Minibinder variants against a Bacillota RNA-directed DNA polymerase

The target is an RNA-directed DNA polymerase from Bacillota, an enzyme that copies RNA into DNA. The sequence used here may represent a single domain.

Target sequence: MIHIQNPDNGFLRKNLKKILKPLDEWMRSRIRMVVWKRWKKVKTRFTNLKKLGLDEERAWMWANTRKGYWRIAHSPILLRTLSNDRLKRAGYPNFYDYYLQVTV

The site is a long, mostly helical surface of aliphatic and aromatic side chains mixed with lysines and arginines. The binder, 68 residues long, lies along it with two helices and a C-terminal loop.

Starting binder: MSKLDRTHEELMRESREVAYRLALKYAGGGAEEAYQAVLRVIRDTKASIRNDLYALVREFPEDEPEDQ

Co-folded model of the target and the binder:
Amino acid sequence: MIHIQNPDNGFLRKNLKKILKPLDEWMRSRIRMVVWKRWKKVKTRFTNLKKLGLDEERAWMWANTRKGYWRIAHSPILLRTLSNDRLKRAGYPNFYDYYLQVTV
Amino acid sequence: MSKLDRTHEELMRESREVAYRLALKYAGGGAEEAYQAVLRVIRDTKASIRNDLYALVREFPEDEPEDQ
């Protein structure tokens, strides 16, 4: 295991931020896709969207969407309901935040 | 291996592939060093990501069996 121990290397730190930030965004979208894909039935999607805070009209509208899994994972509805903060509260580790914690 | 465990392994494999492409795109001459550092982060967080995935899936159950 390679130890991250060179905090004086501003170039490496800057490059890691450029990699870890987009990687975190990708992982969040991928997780949204996993969650959405498990909700096969319209009623399941509706119930879970309401649980995530959508009003009944919007929850029903989005539960009937025909968009593909990757498109819906990047949709405004999932970005608002399975938000970055919501995923963090569910315990999702942030790759960038982990890196900052171990580089002392 | 459960279906969710396979999904977790796929997520971790994919994250390594994405990390490689991002390293090439953004790190220039330091891409290999940056990539290896990111691989360590991914490796160290693998178990935590699994636990988070299971917790998230439990919070939002999939279809109920009686709905056949």
């Amino acid at each position: 295991m390679i130890h991250i121990q060179n905090p004086d290397n501003g170039f490496l730190r800057k490059n890691l931020k450029k990699i870890l930030k987009p990687l975190d965004e990708w992982m969040r979208s991928r997780i949204r896709m996993v969650v959405w894909k498990r909700w096969k039935k319209v009623k399941t999607r509706f119930t879970n969207l309401k649980k995530l805070g959508l009003d009944e009209e919007r929850a029903w509208m989005w539960a009937n969407t025909r968009k593909g899994y990757w498109r819906i994972a990047h949709s405004p509805i999932l970005l608002r309901t399975l938000s970055n903060d919501r995923l963090k509260r569910a315990g999702y580790p942030n790759f960038y935040d982990y890196y900052l914690q171990v580089t002392v | 291996m459960s279906k969710l465990d396979r999904t977790h392994e796929e997520l971790m494999r994919e994250s390594r592939e994405v990390a490689y492409r991002l390293a090439l795109k953004y790190a220039g001459g330091g891409a290999e060093e940056a990539y290896q550092a990111v691989l360590r982060v991914i490796r160290d967080t693998k178990a935590s990501i699994r636990n988070d995935l299971y917790a998230l899936v439990r919070e939002f159950p999939e279809d109920e069996p009686e709905d056949q």

All structures and effects on binding below are computed estimates, and none has been tested by experiment. Each step compares a variant with the incumbent, the best design up to that point. Mutations are always in the binder, and target residues are identified as such.

Step 1. E14->L + Y26->H. In the first helix, E14 rests against target W26 and forms a salt bridge with target R30, while Y26 lies against target K18. Predicted effect: about neutral for binding, so the starting design remains the incumbent. L14 and H26 keep the packing, but target R30 loses its pairing with binder positions 14 and 10. Leucine against the tryptophan ring may compensate, or those salt bridges may be worth little.

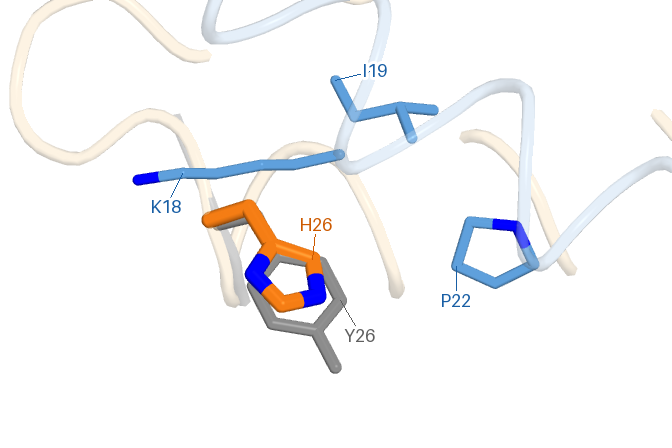
Y26->H near target K18, I19 and P22, with the old side chain in gray, the new one in orange and target residues in blue. Throughout, dashed lines are the polar contacts of just the one model drawn; the text counts only contacts that most of the models share.

Step 2. A27->G + V41->I. A27 touches target N15, and V41, in the second helix, sits against target F95 and Y98. In simulations of the complex, the variant is predicted to bind about as favorably as the incumbent and is set aside. The G27 backbone hydrogen-bonds to target N15, and I41 additionally reaches target I2, L20 and Y99. However, binder E33, V38 and I42 lose touch with target L12, I19 and L23, respectively, so gains and losses may cancel.

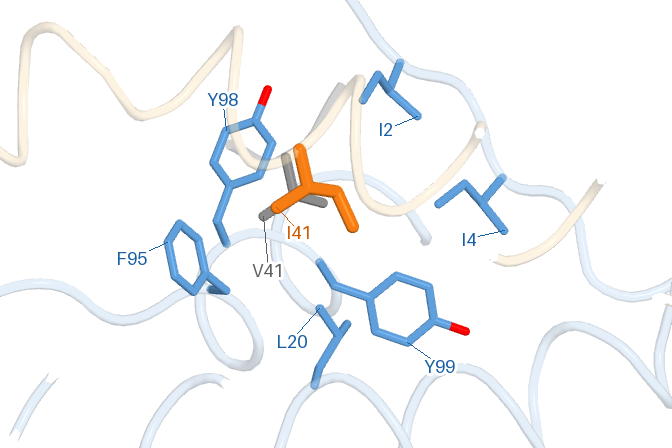
V41->I among target I2, L20, F95, Y98 and Y99.

Step 3. Y26->Q + E33->M. Y26 leans on target K18, and E33, in the second helix, on target L12. My prediction is that the pair leaves binding essentially unchanged, and the incumbent stays. Q26 still meets target K18, M33 finds no lasting partner, and binder E10 loses its salt bridge to target R30. Position 26 appears not to need an aromatic ring.

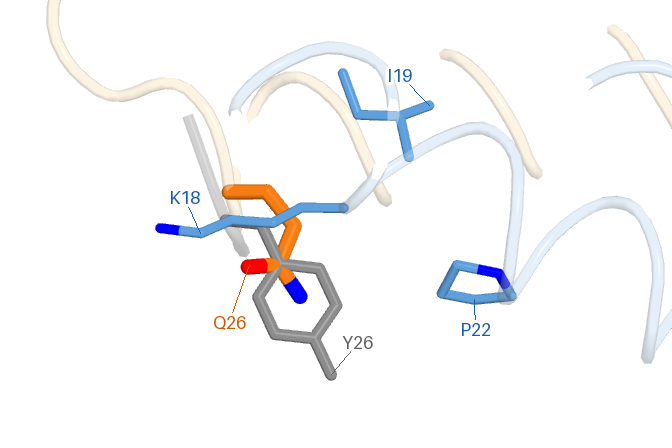
Y26->Q beside target K18, I19 and P22.

Step 4. E10->S + S48->R. E10, in the first helix, pairs with target R30, while S48, in the second, only grazes target P93. Computed effect: roughly neutral for binding, and neither mutation is kept. S10 makes no stable contact, and R48 merely brushes target Y98 and Q101. The E10 salt bridge looks dispensable, as ion pairs competing with water often are.

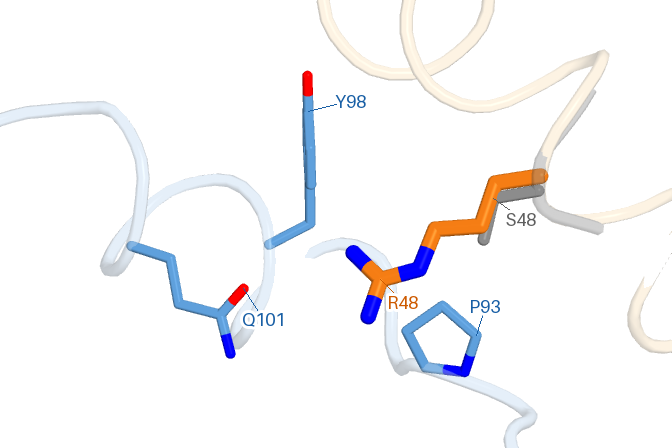
S48->R with target P93, Y98 and Q101.

Step 5. R40->I + F60->Q. R40, in the second helix, skims target I2, H3 and I4. The loop residue F60 nestles among target W39, N48, K51 and L52, its backbone hydrogen-bonded to that tryptophan. From the simulations, the variant is expected to bind about as well as the incumbent, which is retained. I40 settles against target I2, Q60 keeps only its packing with target W39, and binder E59 loses its salt bridge to target R86. New nonpolar contact at position 40 may offset the lost ring, though the contacts do not settle this.

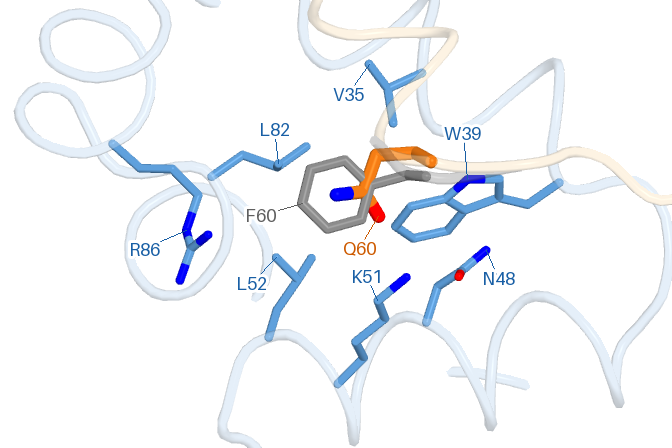
F60->Q among target W39, N48, K51, L52 and R86.

Step 6. D44->G + V57->D. Both lie in the second helix, where D44 touches and hydrogen-bonds to target Y98, and V57 rests on target R38. My prediction is that binding is little changed, so neither is carried forward. G44 hardly reaches target Y98, and binder P61 loses its backbone hydrogen bond to target N48. In exchange, D57 forms a salt bridge with target R38, binder E62 pairs with target K40, and the backbones of binder D63 and target R38 hydrogen-bond. Better charge pairing plausibly balances the losses.

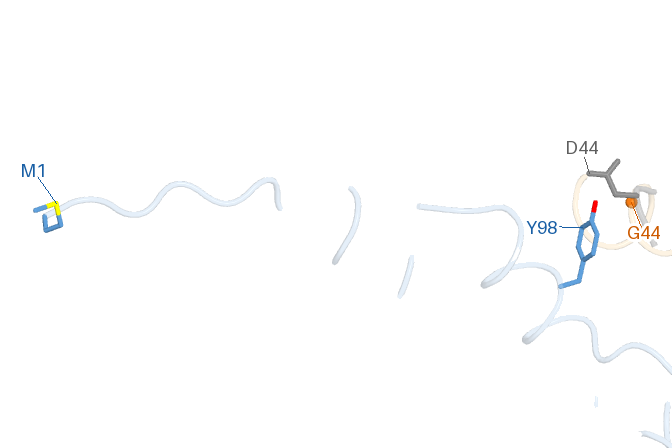
D44->G with target M1 and Y98.

Step 7. F60->Y + D63->G. F60 occupies the niche around target W39. D63, further along the loop, lies against target K40 and K41 and hydrogen-bonds to target T44 and the target K41 backbone. Predicted effect: about neutral for binding, with no change of incumbent. Y60 keeps the ring's contacts and adds a hydrogen bond to target R86, which loses its pairing with binder E59. G63 only brushes target T44. These polar interactions may trade off, or each may contribute little.

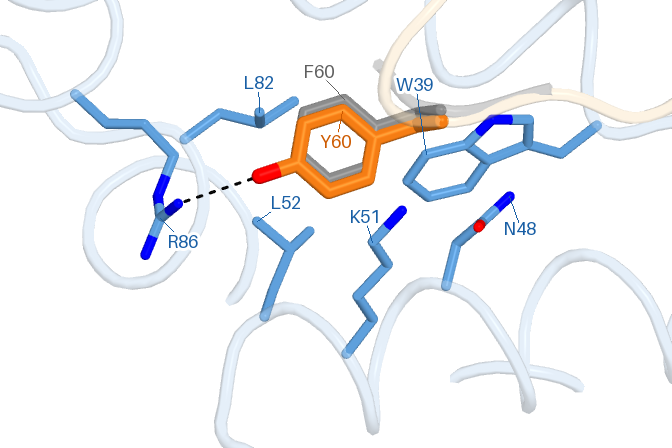
F60->Y among target W39, N48, K51, L52 and R86.

Step 8. A27->H + R40->Y. A27 touches target N15, and R40 makes glancing contact with target I2, H3 and I4. In the simulated complex, this variant is predicted to bind about as favorably as the incumbent and is not adopted. Neither new ring engages the target consistently, and binder E33 slips off target L12. These positions seem peripheral enough to accept bulk without profiting from it.

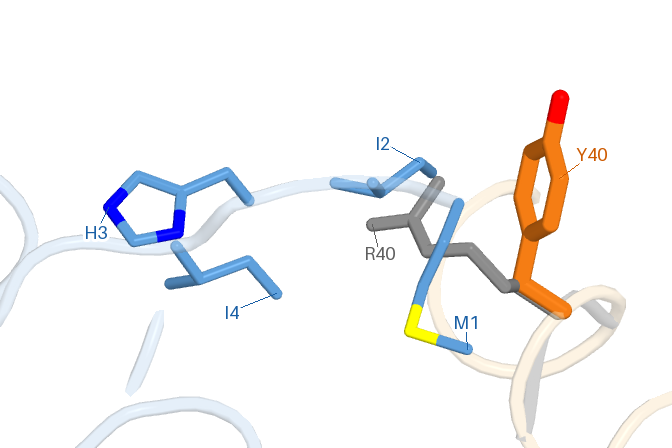
R40->Y near target M1, I2, H3 and I4.

Step 9. A27->L + A37->E. A27 meets target N15, and A37, in the second helix, meets target L16. My prediction is that the pair leaves binding much the same, so the starting design stands. L27 extends to target I19, E37 stays on target L16, and binder A19 gains target L23. Meanwhile binder L22, Y26 and E33 lose target I19, K18 and L12, respectively. Packing appears to be redistributed without net gain.

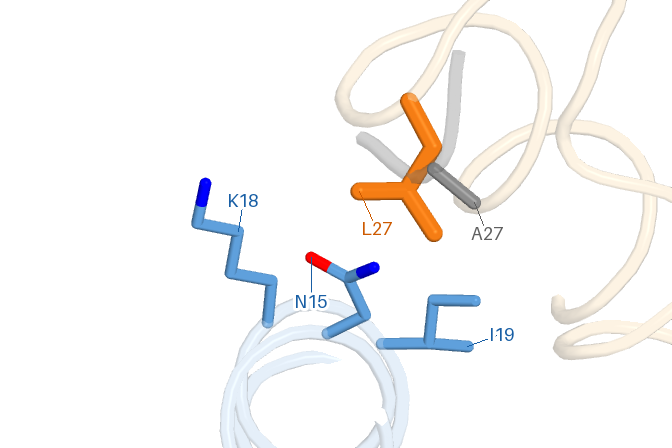
A27->L beside target N15, K18 and I19.

Step 10. E14->I + L22->Q. E14 engages target W26 and R30, and L22, on the same helix face, covers target I19, P22 and L23. Predicted effect: unfavorable for binding, and the pair is dropped. I14 keeps target W26, but target R30 loses its salt bridges, and Q22 retains only target I19. Since step 1 tolerates the same loss of ion pairs, the likelier cause is a polar amide on a hydrophobic patch. The β-branched isoleucine may also contribute.

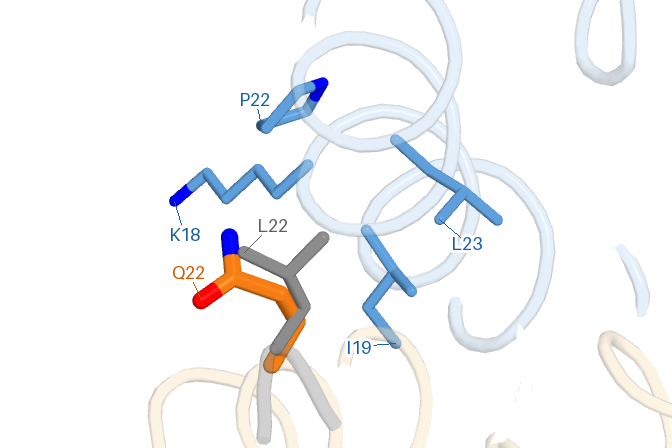
L22->Q with target K18, I19, P22 and L23.

Step 11. A19->R + E62->G. A19, in the first helix, scarcely reaches target I19 and L23, while E62, in the loop, lies against target R38 in a salt bridge. In simulations, the variant is predicted to bind more favorably than the incumbent and replaces it, carrying both mutations forward. R19 rests on target L23, presumably through its aliphatic stem, and G62 only skims target R38, W39 and T44. Binder L11, I49 and D52 gain target W26, M27 and A90, respectively, while binder E10, A27 and D52 lose target R30, N15 and P93. The longer side chain or a more flexible loop may let the helices seat better, but the effects cannot be separated.

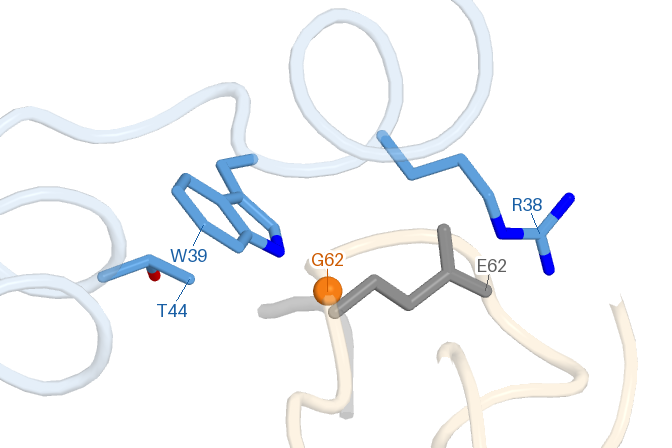
E62->G near target R38, W39 and T44.

Step 12. V18->W + L22->K. V18 sits against target L23 and W26, and L22, a helical turn away, against target I19, P22 and L23. My prediction is that the pair greatly weakens binding, and it is discarded. The binder cannot be placed reliably, so its new contacts are unknown. Tryptophan probably crowds a space suited to valine, while lysine brings charge to a nonpolar patch, echoing the polar substitution in step 10. Either could be responsible.

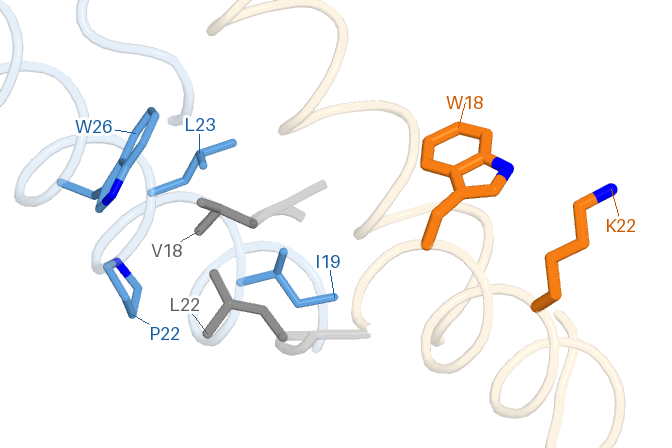
V18->W + L22->K, with the variant laid onto the earlier design's pose beside target I19, P22, L23 and W26.

Step 13. D44->G + E59->R. D44 touches and hydrogen-bonds to target Y98, and E59, at the end of the second helix, hydrogen-bonds through its backbone to target K51. Computed effect: strongly unfavorable for binding, so the incumbent holds. No dependable bound arrangement emerges. I suspect repulsion between R59 and target K51 and R86, because D44->G is tolerated in step 6. That step has a different background and partner mutation, however, which could mask the cost of a helical glycine.

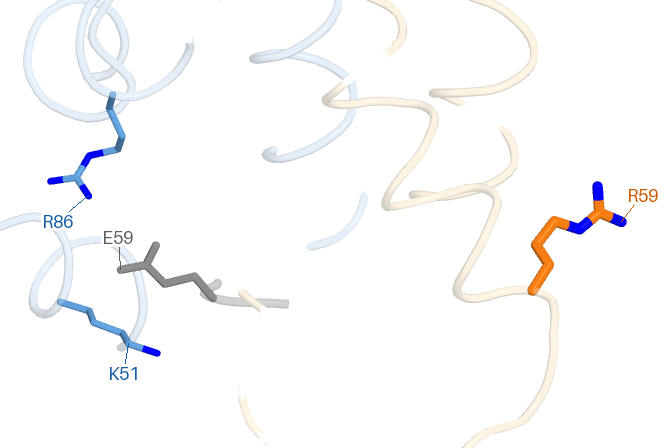
E59->R, with the variant laid onto the earlier design's pose beside target K51 and R86.

Step 14. A37->K + F60->Y. A37 touches target L16, and F60 now contacts target R86 as well as target W39, N48, K51 and L52. From the simulations, the variant is expected to bind about as favorably as the incumbent and is not kept. K37 spans target L12 and L16, and Y60 preserves the ring's contacts while hydrogen-bonding to target R86. As in step 7, the hydroxyl brings no evident benefit, perhaps because it merely trades water for a protein partner.

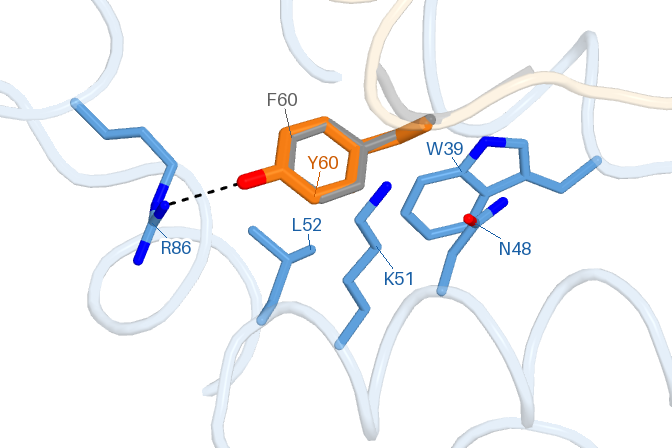
F60->Y with target W39, N48, K51, L52 and R86.

Step 15. L11->V + D52->A. L11, in the first helix, contacts target W26, M27 and R30, and D52, in the second, lies against target A90, G91 and Y92. My prediction is that the pair strengthens binding, and this variant becomes the incumbent. V11 keeps target M27 and R30 only, A52 keeps the aspartate's neighbors, and binder L22 loses target I19. The contacts alone do not explain the gain. Alanine may avoid the cost of burying a carboxylate and also favors a helix, but neither mutation is tested alone.

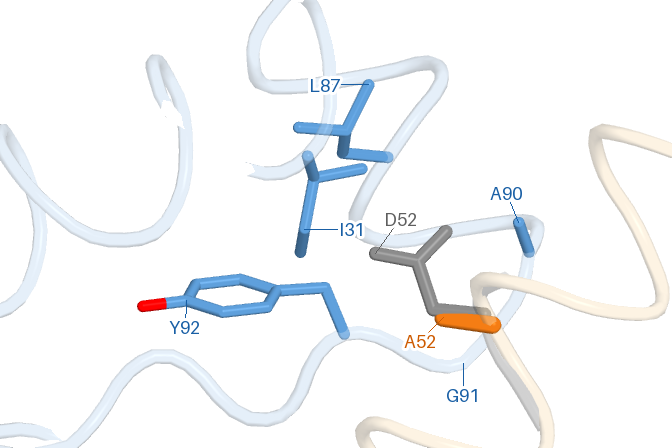
D52->A among target I31, L87, A90, G91 and Y92.

Step 16. E14->W + E64->Q. E14 lies on target W26 and pairs with target R30, while E64, in the loop, touches target R38. Predicted effect: strongly unfavorable for binding, and the incumbent stays. Q64 still meets target R38, but W14 contacts target L23 in place of the glutamate's partners. Binder L22 regains target I19, and binder L53 loses target I31. Because leucine is tolerated at position 14 in step 1, I suspect that tryptophan's bulk displaces the helix, with the lost charge mattering less. A contribution from Q64 cannot be excluded.

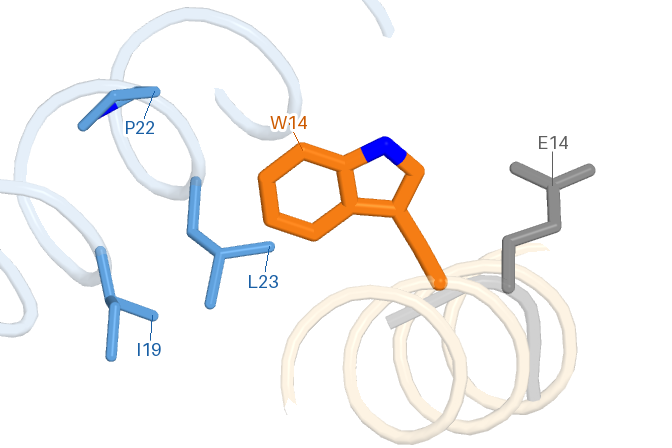
E14->W, with the old binder laid onto the new pose beside target I19, P22 and L23.

The best design overall is the step 15 variant, carrying L11->V + A19->R + D52->A + E62->G. It is predicted to bind far better than the start, and its interface is modeled with confidence.

Final binder: MSKLDRTHEEVMRESREVRYRLALKYAGGGAEEAYQAVLRVIRDTKASIRNALYALVREFPGDEPEDQ

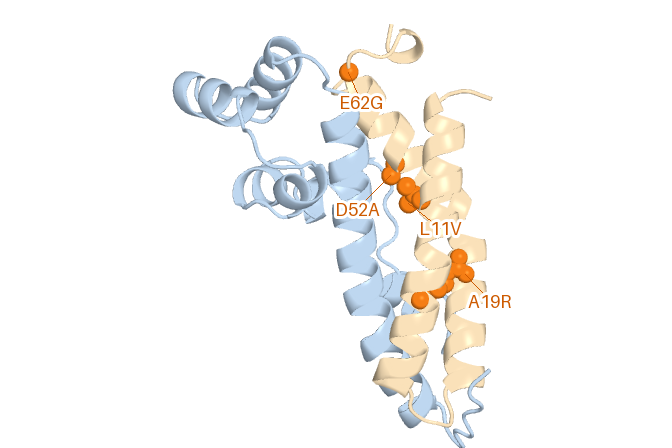
The whole final complex, with the target in pale blue, the binder in pale orange and the side chains that differ from the start as orange spheres.

The predictions favor a binder that lays moderately sized nonpolar side chains along the target's hydrophobic surface. On the first helix, V11, V18 and L22 cover target P22, L23, W26 and M27, with R19 also reaching target L23 and E14 pairing with target R30. On the second, V38, V41, I42, T45 and I49 cover the region around target L20, P93, F95 and Y98, and L53 and L56 continue onto target I31, V34, V35 and L87. Most of these second-helix assignments rest on the modeled structure alone. A small, uncharged residue at position 52 is favored together with valine at 11, as is arginine at 19 together with glycine at 62.

In the loop, the final model places F60 beside target W39 and acidic residues near target R38, K40 and K41, although the ring and several polar contacts prove replaceable in the pairs tried. Changes at binder positions 26, 27, 33, 37, 40 and 48 bring little predicted benefit. The predictions argue against polar or charged residues at 22, very bulky rings at 14 or 18, and positive charge at 59, with each warning inferred from paired mutations.